# Editing a nanobody against an Xcc1710-like domain

The starting design was a nanobody (VHH) that sat with all three CDR loops against an Xcc1710-like domain-containing protein from Gammaproteobacteria, covering a strand and the helices and loops beside it. Every structure and outcome described here came from prediction, and none was measured.

Target sequence: MNFSLADSADGFNIQAFEPGEIRINERIFTRNLILTPEKLLEDWPAEDVASLQDTHFEAILELAPDILLLGTGERQIFPSAACYANLMSRRIGIEIMDTAAACRTYNILAAEDRRVAAALLLR

Starting nanobody: DVQLVESGGGLVQPGGSLRLSCAASGRTDDLFAMGWFRQAPGKEREFIGAISLLIGTPYYALSEKGRFTISRDNSKNTLYLQMNSLRPEDTAVYYCAASLGVVSPEPELYDYWGQGTLVTVSS

This is the structural model for those sequences.
């Protein structure tokens, strides 16, 4: 997996979000992605909630956060539990929400120095 | 471990209201989510809604029509279900459940369950 590292002491911060577009540390991204305060995976291959599989969360296992925020696009959609069963076995907490809410929650948890990862479907 | 105790069930007339409580005790520090399910005679257990103990936002079943409200008292580890405009088809055993890792409509993902409290809606 090819992560970009944060350049600033404050880490990756989500500055703006609308469906299909996210601004992180002054850069615009239009593809689904995963981030923590330290690392960014720019091209997360997940397409939508219905197609999520356990292999889409291998990056999360490597990042080993305490909390995963799964942003499911414009609406909250619960994926099949099979896709995140390995995360639960690692005691990673999983919050599932629309992506706008995930962006706001990510910024709050990151500012509290929580070990958070966000996996975001932009649409 | 964790123990969940529901209370507040009983007989109520159609159109009435009822507030259920669920008290969590024991090793509650690891709880991630709490939720409400119900089971009418001869039916499968049905998801009503759940709340993340981390972010506090309630989530409701897609079929929920706004008559029920989930809330909690952080200081007492107590989850509430406010039920308004009750109908005979709301007659069921209502269960509180708690999860160590996820908010989900799937009952299989909840680690702890209460004994249930009976709600009967009848004239």
């Amino acid at each position: 997996m090819n992560f970009s590292l944060a350049d600033s002491a404050d880490g990756f911060n989500i500055q703006a979000f609308e469906p299909g577009e996210i601004r992180i540390n002054e850069r615009i991204f239009t593809r689904n992605l995963i981030l923590t305060p330290e690392k960014l995976l720019e091209d997360w291959p997940a397409e939508d909630v219905a197609s999520l599989q356990d292999t889409h969360f291998e990056a999360i296992l490597e990042l080993a956060p305490d909390i995963l925020l799964l942003g499911t696009g414009e609406r909250q959609i619960f994926p099949s539990a099979a896709c995140y069963a390995n995360l639960m076995s690692r005691r990673i907490g999983i919050e599932i929400m629309d992506t706008a809410a995930a962006c706001r929650t990510y910024n709050i948890l990151a500012a509290e120095d929580r070990r958070v990862a966000a996996a975001l479907l932009l649409r | 471990d964790v123990q969940l105790v529901e209370s507040g069930g009983g007989l109520v007339q159609p159109g009435g209201s009822l507030r259920l409580s669920c008290a969590a005790s024991g090793r509650t520090d690891d709880l991630f989510a709490m939720g409400w399910f119900r089971q009418a005679p001869g039916k499968e257990r049905e998801f009503i809604g759940a709340i993340s103990l981390l972010i506090g936002t309630p989530y409701y079943a897609l079929s929920e029509k706004g008559r029920f409200t989930i809330s909690r008292d952080n200081s007492k580890n107590t989850l509430y279900l406010q039920m308004n405009s009750l109908r005979p088809e709301d007659t069921a055993v209502y269960y509180c459940a708690a999860s160590l890792g996820v908010v989900s409509p799937e009952p299989e993902l909840y680690d702890y369950w209460g004994q249930g409290t009976l709600v009967t809606v009848s004239s």

Numbering runs sequentially along each chain rather than by an antibody scheme. In CDR1, F32 lay across target G93, I94 and E95. In CDR2, S52 hydrogen-bonded to target E95, I55 rested against the same residue, L54 met target I67 and L109, and Y59 reached target Q76. CDR3 formed a backbone hydrogen bond from G101 to target I94, while its V102, V103, P105 and L109 covered a hydrophobic patch made of target F78, A81, Y84, M88 and I94.

## The target strand around I94

Step 1 changed F to W at position 32 in CDR1, and the predicted effect was positive. Tryptophan kept phenylalanine's contacts with target G93, I94 and E95, extended to I67, and added hydrogen bonds to E95 and the I94 backbone. A larger ring system with an NH donor probably suited this mix of nonpolar surface and exposed acceptors. W32 entered the parent sequence, the best design so far and the basis for the next step.

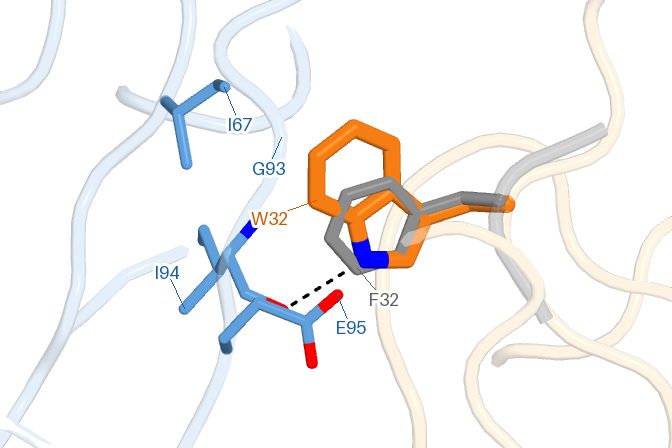
F to W at position 32, with the old side chain in gray, the new one in orange, and target I67, G93, I94 and E95 in blue. These views use one predicted model apiece and draw its polar contacts as dashes; the description keeps to bonds found in a majority of the models.

Step 2, G to P at position 101 in CDR3, was predicted to be harmful. Proline preserved glycine's backbone hydrogen bond with target I94 and added contact with M88, so the contacts did not explain the result. Its ring may have restricted the backbone in a way this loop tolerated poorly. The parent sequence kept glycine.

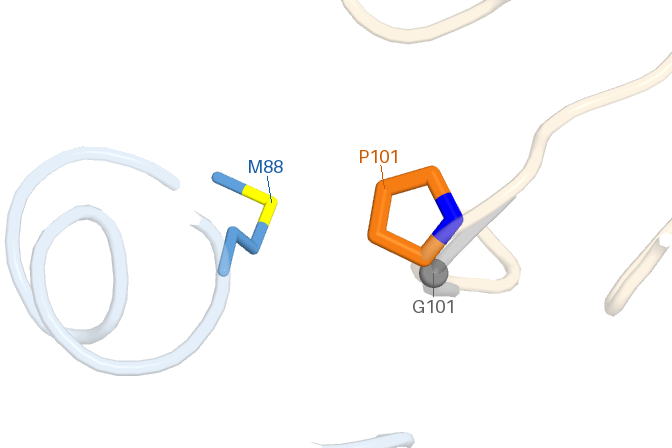
G to P at position 101, beside target M88.

Step 3 combined Y to F at position 59 in CDR2 with V to L at position 102 in CDR3, and the predicted effect was strongly negative. Y59 had touched target Q76, and V102 had nestled among target Y84, M88 and I94. After the edits, the nanobody could not be placed reliably. The missing hydroxyl or the longer aliphatic side chain could have been responsible, but neither was tested alone. Both edits were dropped.

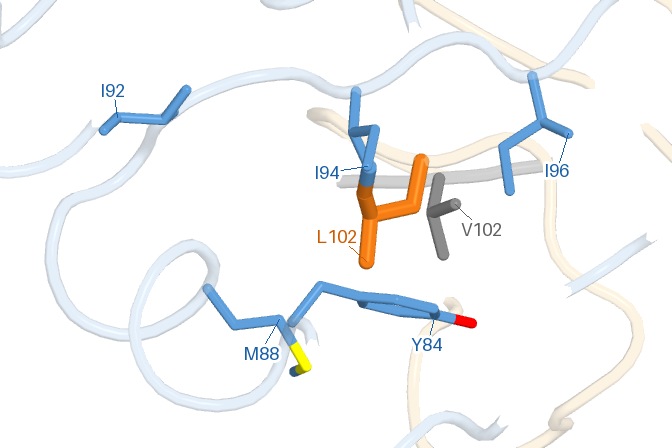
V to L at position 102, with target Y84, M88, I92, I94 and I96.

In step 4, G to V at position 101 was predicted to be helpful. The backbone hydrogen bond with target I94 survived, and the new side chain leaned against target M88 and R91. Elsewhere, binder L54 picked up target L109, while binder V102 lost M88. Valine plausibly filled space that glycine left empty without imposing proline's backbone constraint. V101 was carried forward.

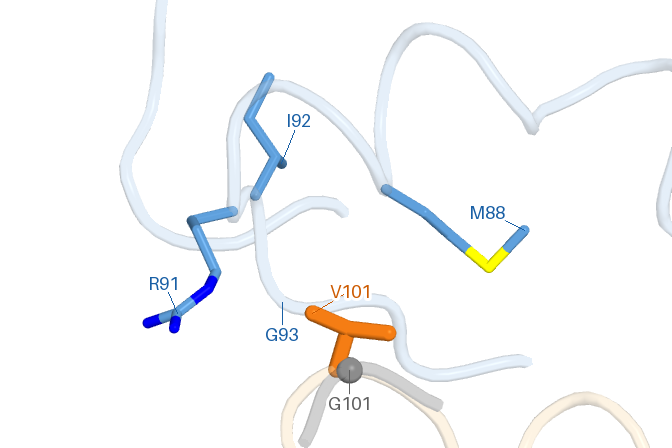
G to V at position 101, with target M88, R91, I92 and G93.

## CDR3 and the hydrophobic patch

The edit in step 5 was V to A at position 103, and its predicted effect was positive. Valine had rested on target F78, which alanine only grazed. However, binder E106 and E108 now reached target A81, although binder L54 lost target L109. Removing bulk may have let the rest of CDR3 settle toward the helix, repaying the reduced local contact. A103 joined the parent sequence.

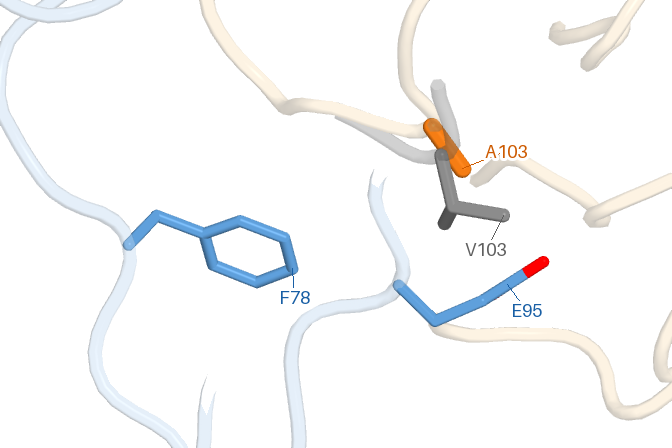
V to A at position 103, with target F78 and E95.

Step 6 changed V to P at position 101 and was predicted to be very harmful. Like valine, proline touched target M88 and hydrogen-bonded to the I94 backbone. The losses appeared elsewhere, as binder W32 stopped resting on target I94 and binder E108 left target A81. Proline had now fared worse than both glycine and valine, which suggested a problem with backbone geometry. V101 stayed.

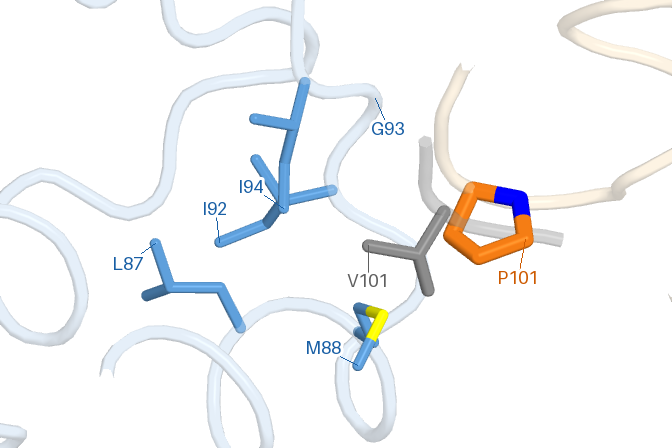
V to P at position 101, with target L87, M88, I92, G93 and I94.

## CDR2 and CDR1 near target I67 and R91

For step 7, L to F at position 54 in CDR2, the predicted effect was positive. Leucine had been touching only target I67, whereas phenylalanine spanned target I67, E95, L109 and R114. Binder V101 also gained contact with target I94, while binder W32 lost its packing against I94 and binder L100 lost target R91. The broad ring probably fitted a surface formed by aliphatic residues and the carbon stems of charged ones. F54 was kept.

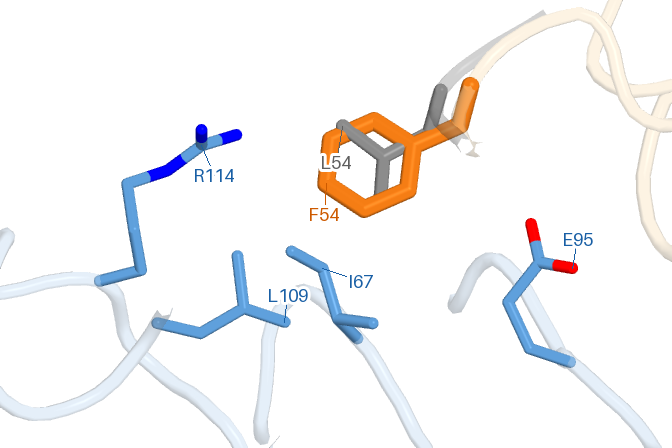
L to F at position 54, with target I67, E95, L109 and R114.

F to H at position 54, in step 8, was predicted to be harmful. Histidine gave up target I67, L109 and R114 and merely brushed E95, and binder V101 lost its packing against target I94. An aromatic ring alone was apparently insufficient, since the smaller, more polar imidazole did not cover the same surface. The parent sequence retained F54.

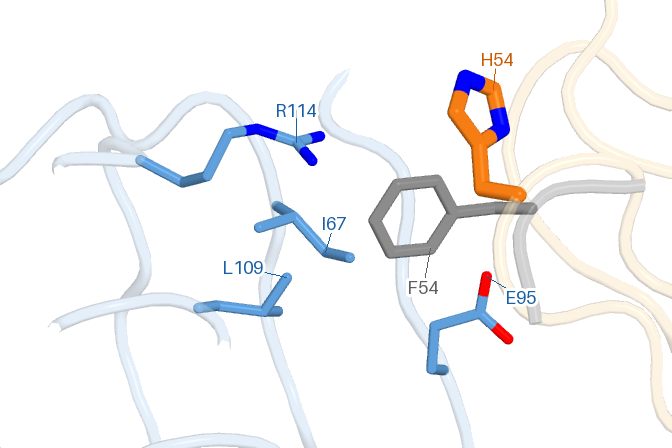
F to H at position 54, with target I67, E95, L109 and R114.

Step 9 changed D to I at position 30 in CDR1 and was predicted to be harmless, leaving the design about level with the parent sequence. Aspartate had formed a salt bridge with target R91, while isoleucine found no consistent partner. The bridge therefore seemed to contribute little, as often happens when water competes for surface charges. With no gain from the edit, D30 remained.

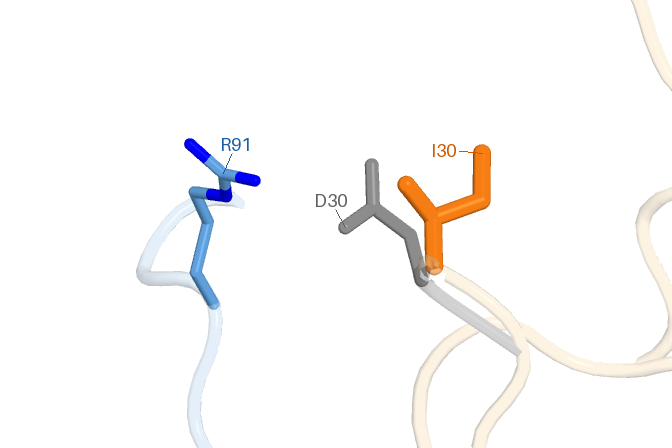
D to I at position 30, with target R91.

## The loops facing target F78 and E95

In step 10, P to L at position 105 in CDR3 had a strongly negative predicted effect. Proline had lain against target F78, but leucine made no lasting contact with the target. New contacts from binder W32 to target I94 and from binder V102 to target Y84 did not compensate. Proline rings often sit well on aromatic faces, and this one may also have held the loop in shape. The edit was discarded.

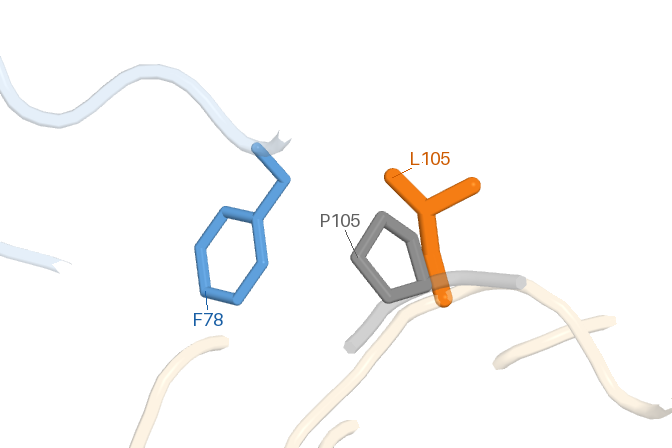
P to L at position 105, with target F78.

Step 11, S to W at position 104 in CDR3, was predicted to be very harmful. Serine had only skimmed target F78, and with tryptophan no dependable binding arrangement emerged. There were thus no new contacts to interpret, though the indole may have been too large for the space. The parent sequence kept S104.

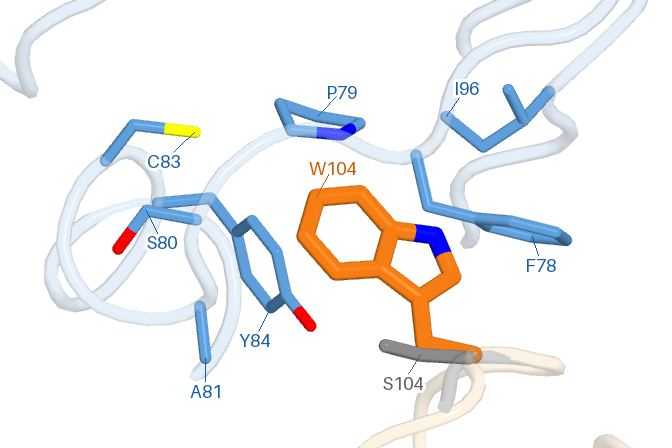
S to W at position 104, with target residues including F78, P79, A81, Y84 and I96.

Changing S to Y at position 52 in CDR2 was step 12, and the predicted effect was strongly negative. Serine had hydrogen-bonded to target E95, whereas the tyrosine variant's placement on the target was uncertain. Both residues carry a hydroxyl, but tyrosine holds it much farther from the backbone, on a ring that may have crowded the interface. S52 stayed.

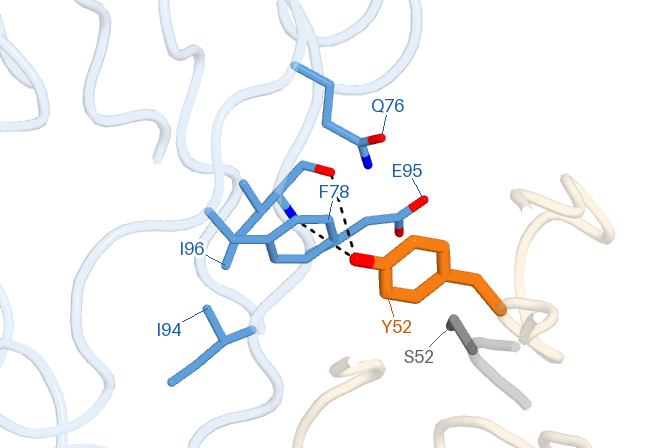
S to Y at position 52, with target Q76, F78, I94, E95 and I96.

Step 13 changed P to Y at position 105, which was predicted to be harmful. Tyrosine maintained the contact with target F78. Binder V102 gained target Y84 and binder E106 hydrogen-bonded to the backbone of target A81, while binder Y59 lost target Q76. Keeping F78 covered may explain why tyrosine cost less than leucine, but proline's shape seemed to matter too. P105 was retained.

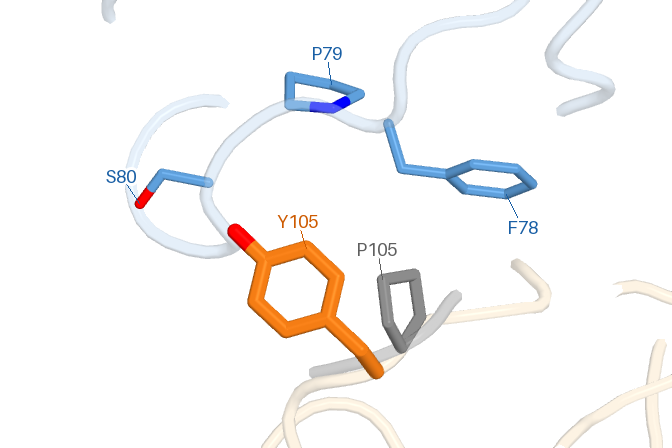
P to Y at position 105, with target F78, P79 and S80.

Step 14 paired I to L at position 55 with Y to V at position 59, both in CDR2, and together they were predicted to be helpful. Leucine rested against target E95 as isoleucine had. Y59 by then touched target Q76 and F78, and valine kept only F78. These contacts offered no clear reason for the gain, and neither edit could be credited separately. Both entered the parent sequence.

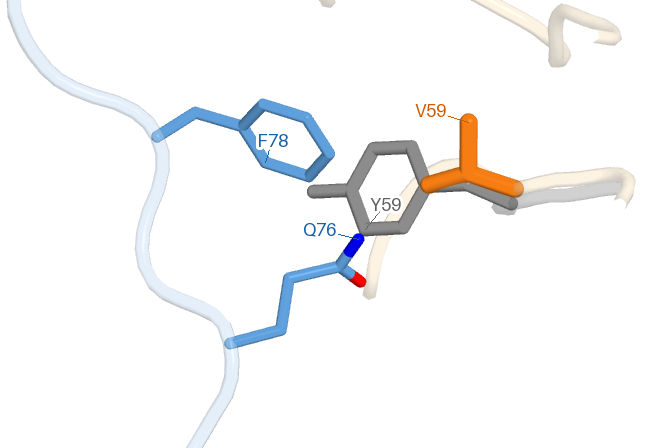
Y to V at position 59, with target Q76 and F78.

With S to R at position 52, in step 15, the predicted effect was negative. Serine's hydrogen bond to target E95 disappeared. Arginine lay along E95 and hydrogen-bonded to the backbone of target I96 instead, forming no salt bridge despite the opposite charges. Taken with the tyrosine result, this suggested that the site suited a short donor. The edit was not kept.

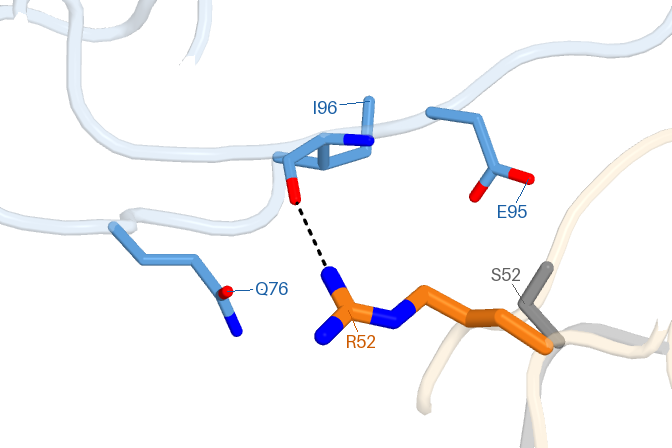
S to R at position 52, with target Q76, E95 and I96.

## The interface as a whole

The best design was the one from step 14. It carried W32, F54, L55, V59, V101 and A103, had a confidently modelled interface, and was predicted to be far better than the start.

Final nanobody: DVQLVESGGGLVQPGGSLRLSCAASGRTDDLWAMGWFRQAPGKEREFIGAISLFLGTPVYALSEKGRFTISRDNSKNTLYLQMNSLRPEDTAVYYCAASLVVASPEPELYDYWGQGTLVTVSS

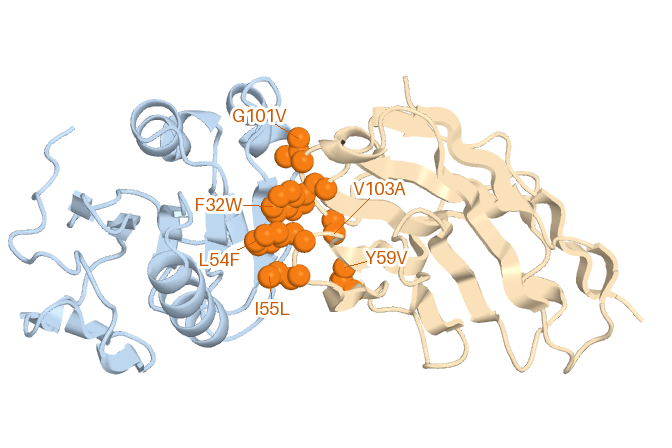
The whole final complex, with the target in pale blue, the binder in pale orange, and side chains that differ from the start as orange spheres.

Around the target strand from G93 to I96, the predictions favored hydrophobic coverage combined with well-placed hydrogen bonds. On the binder, that meant tryptophan at 32 bonding to target I94 and E95, a short hydroxyl side chain at 52 facing E95, and a nonpolar aromatic ring at 54 spanning target I67, E95, L109 and R114. Valine suited position 101, where it touched target M88 while its backbone paired with I94, and neighboring V102 covered target I94 and I96.

On the hydrophobic patch, the predictions favored compact CDR3 residues: alanine at 103, serine at 104, and proline at 105 against target F78. Binder E106, E108 and L109 met the helix around target A81, though they were never varied. L55 and V59 were supported only as a pair, and the salt bridge from binder D30 appeared dispensable.

The predictions argued against proline at 101, histidine at 54, long or bulky side chains at 52, tryptophan at 104, leucine or tyrosine at 105, and F59 combined with L102.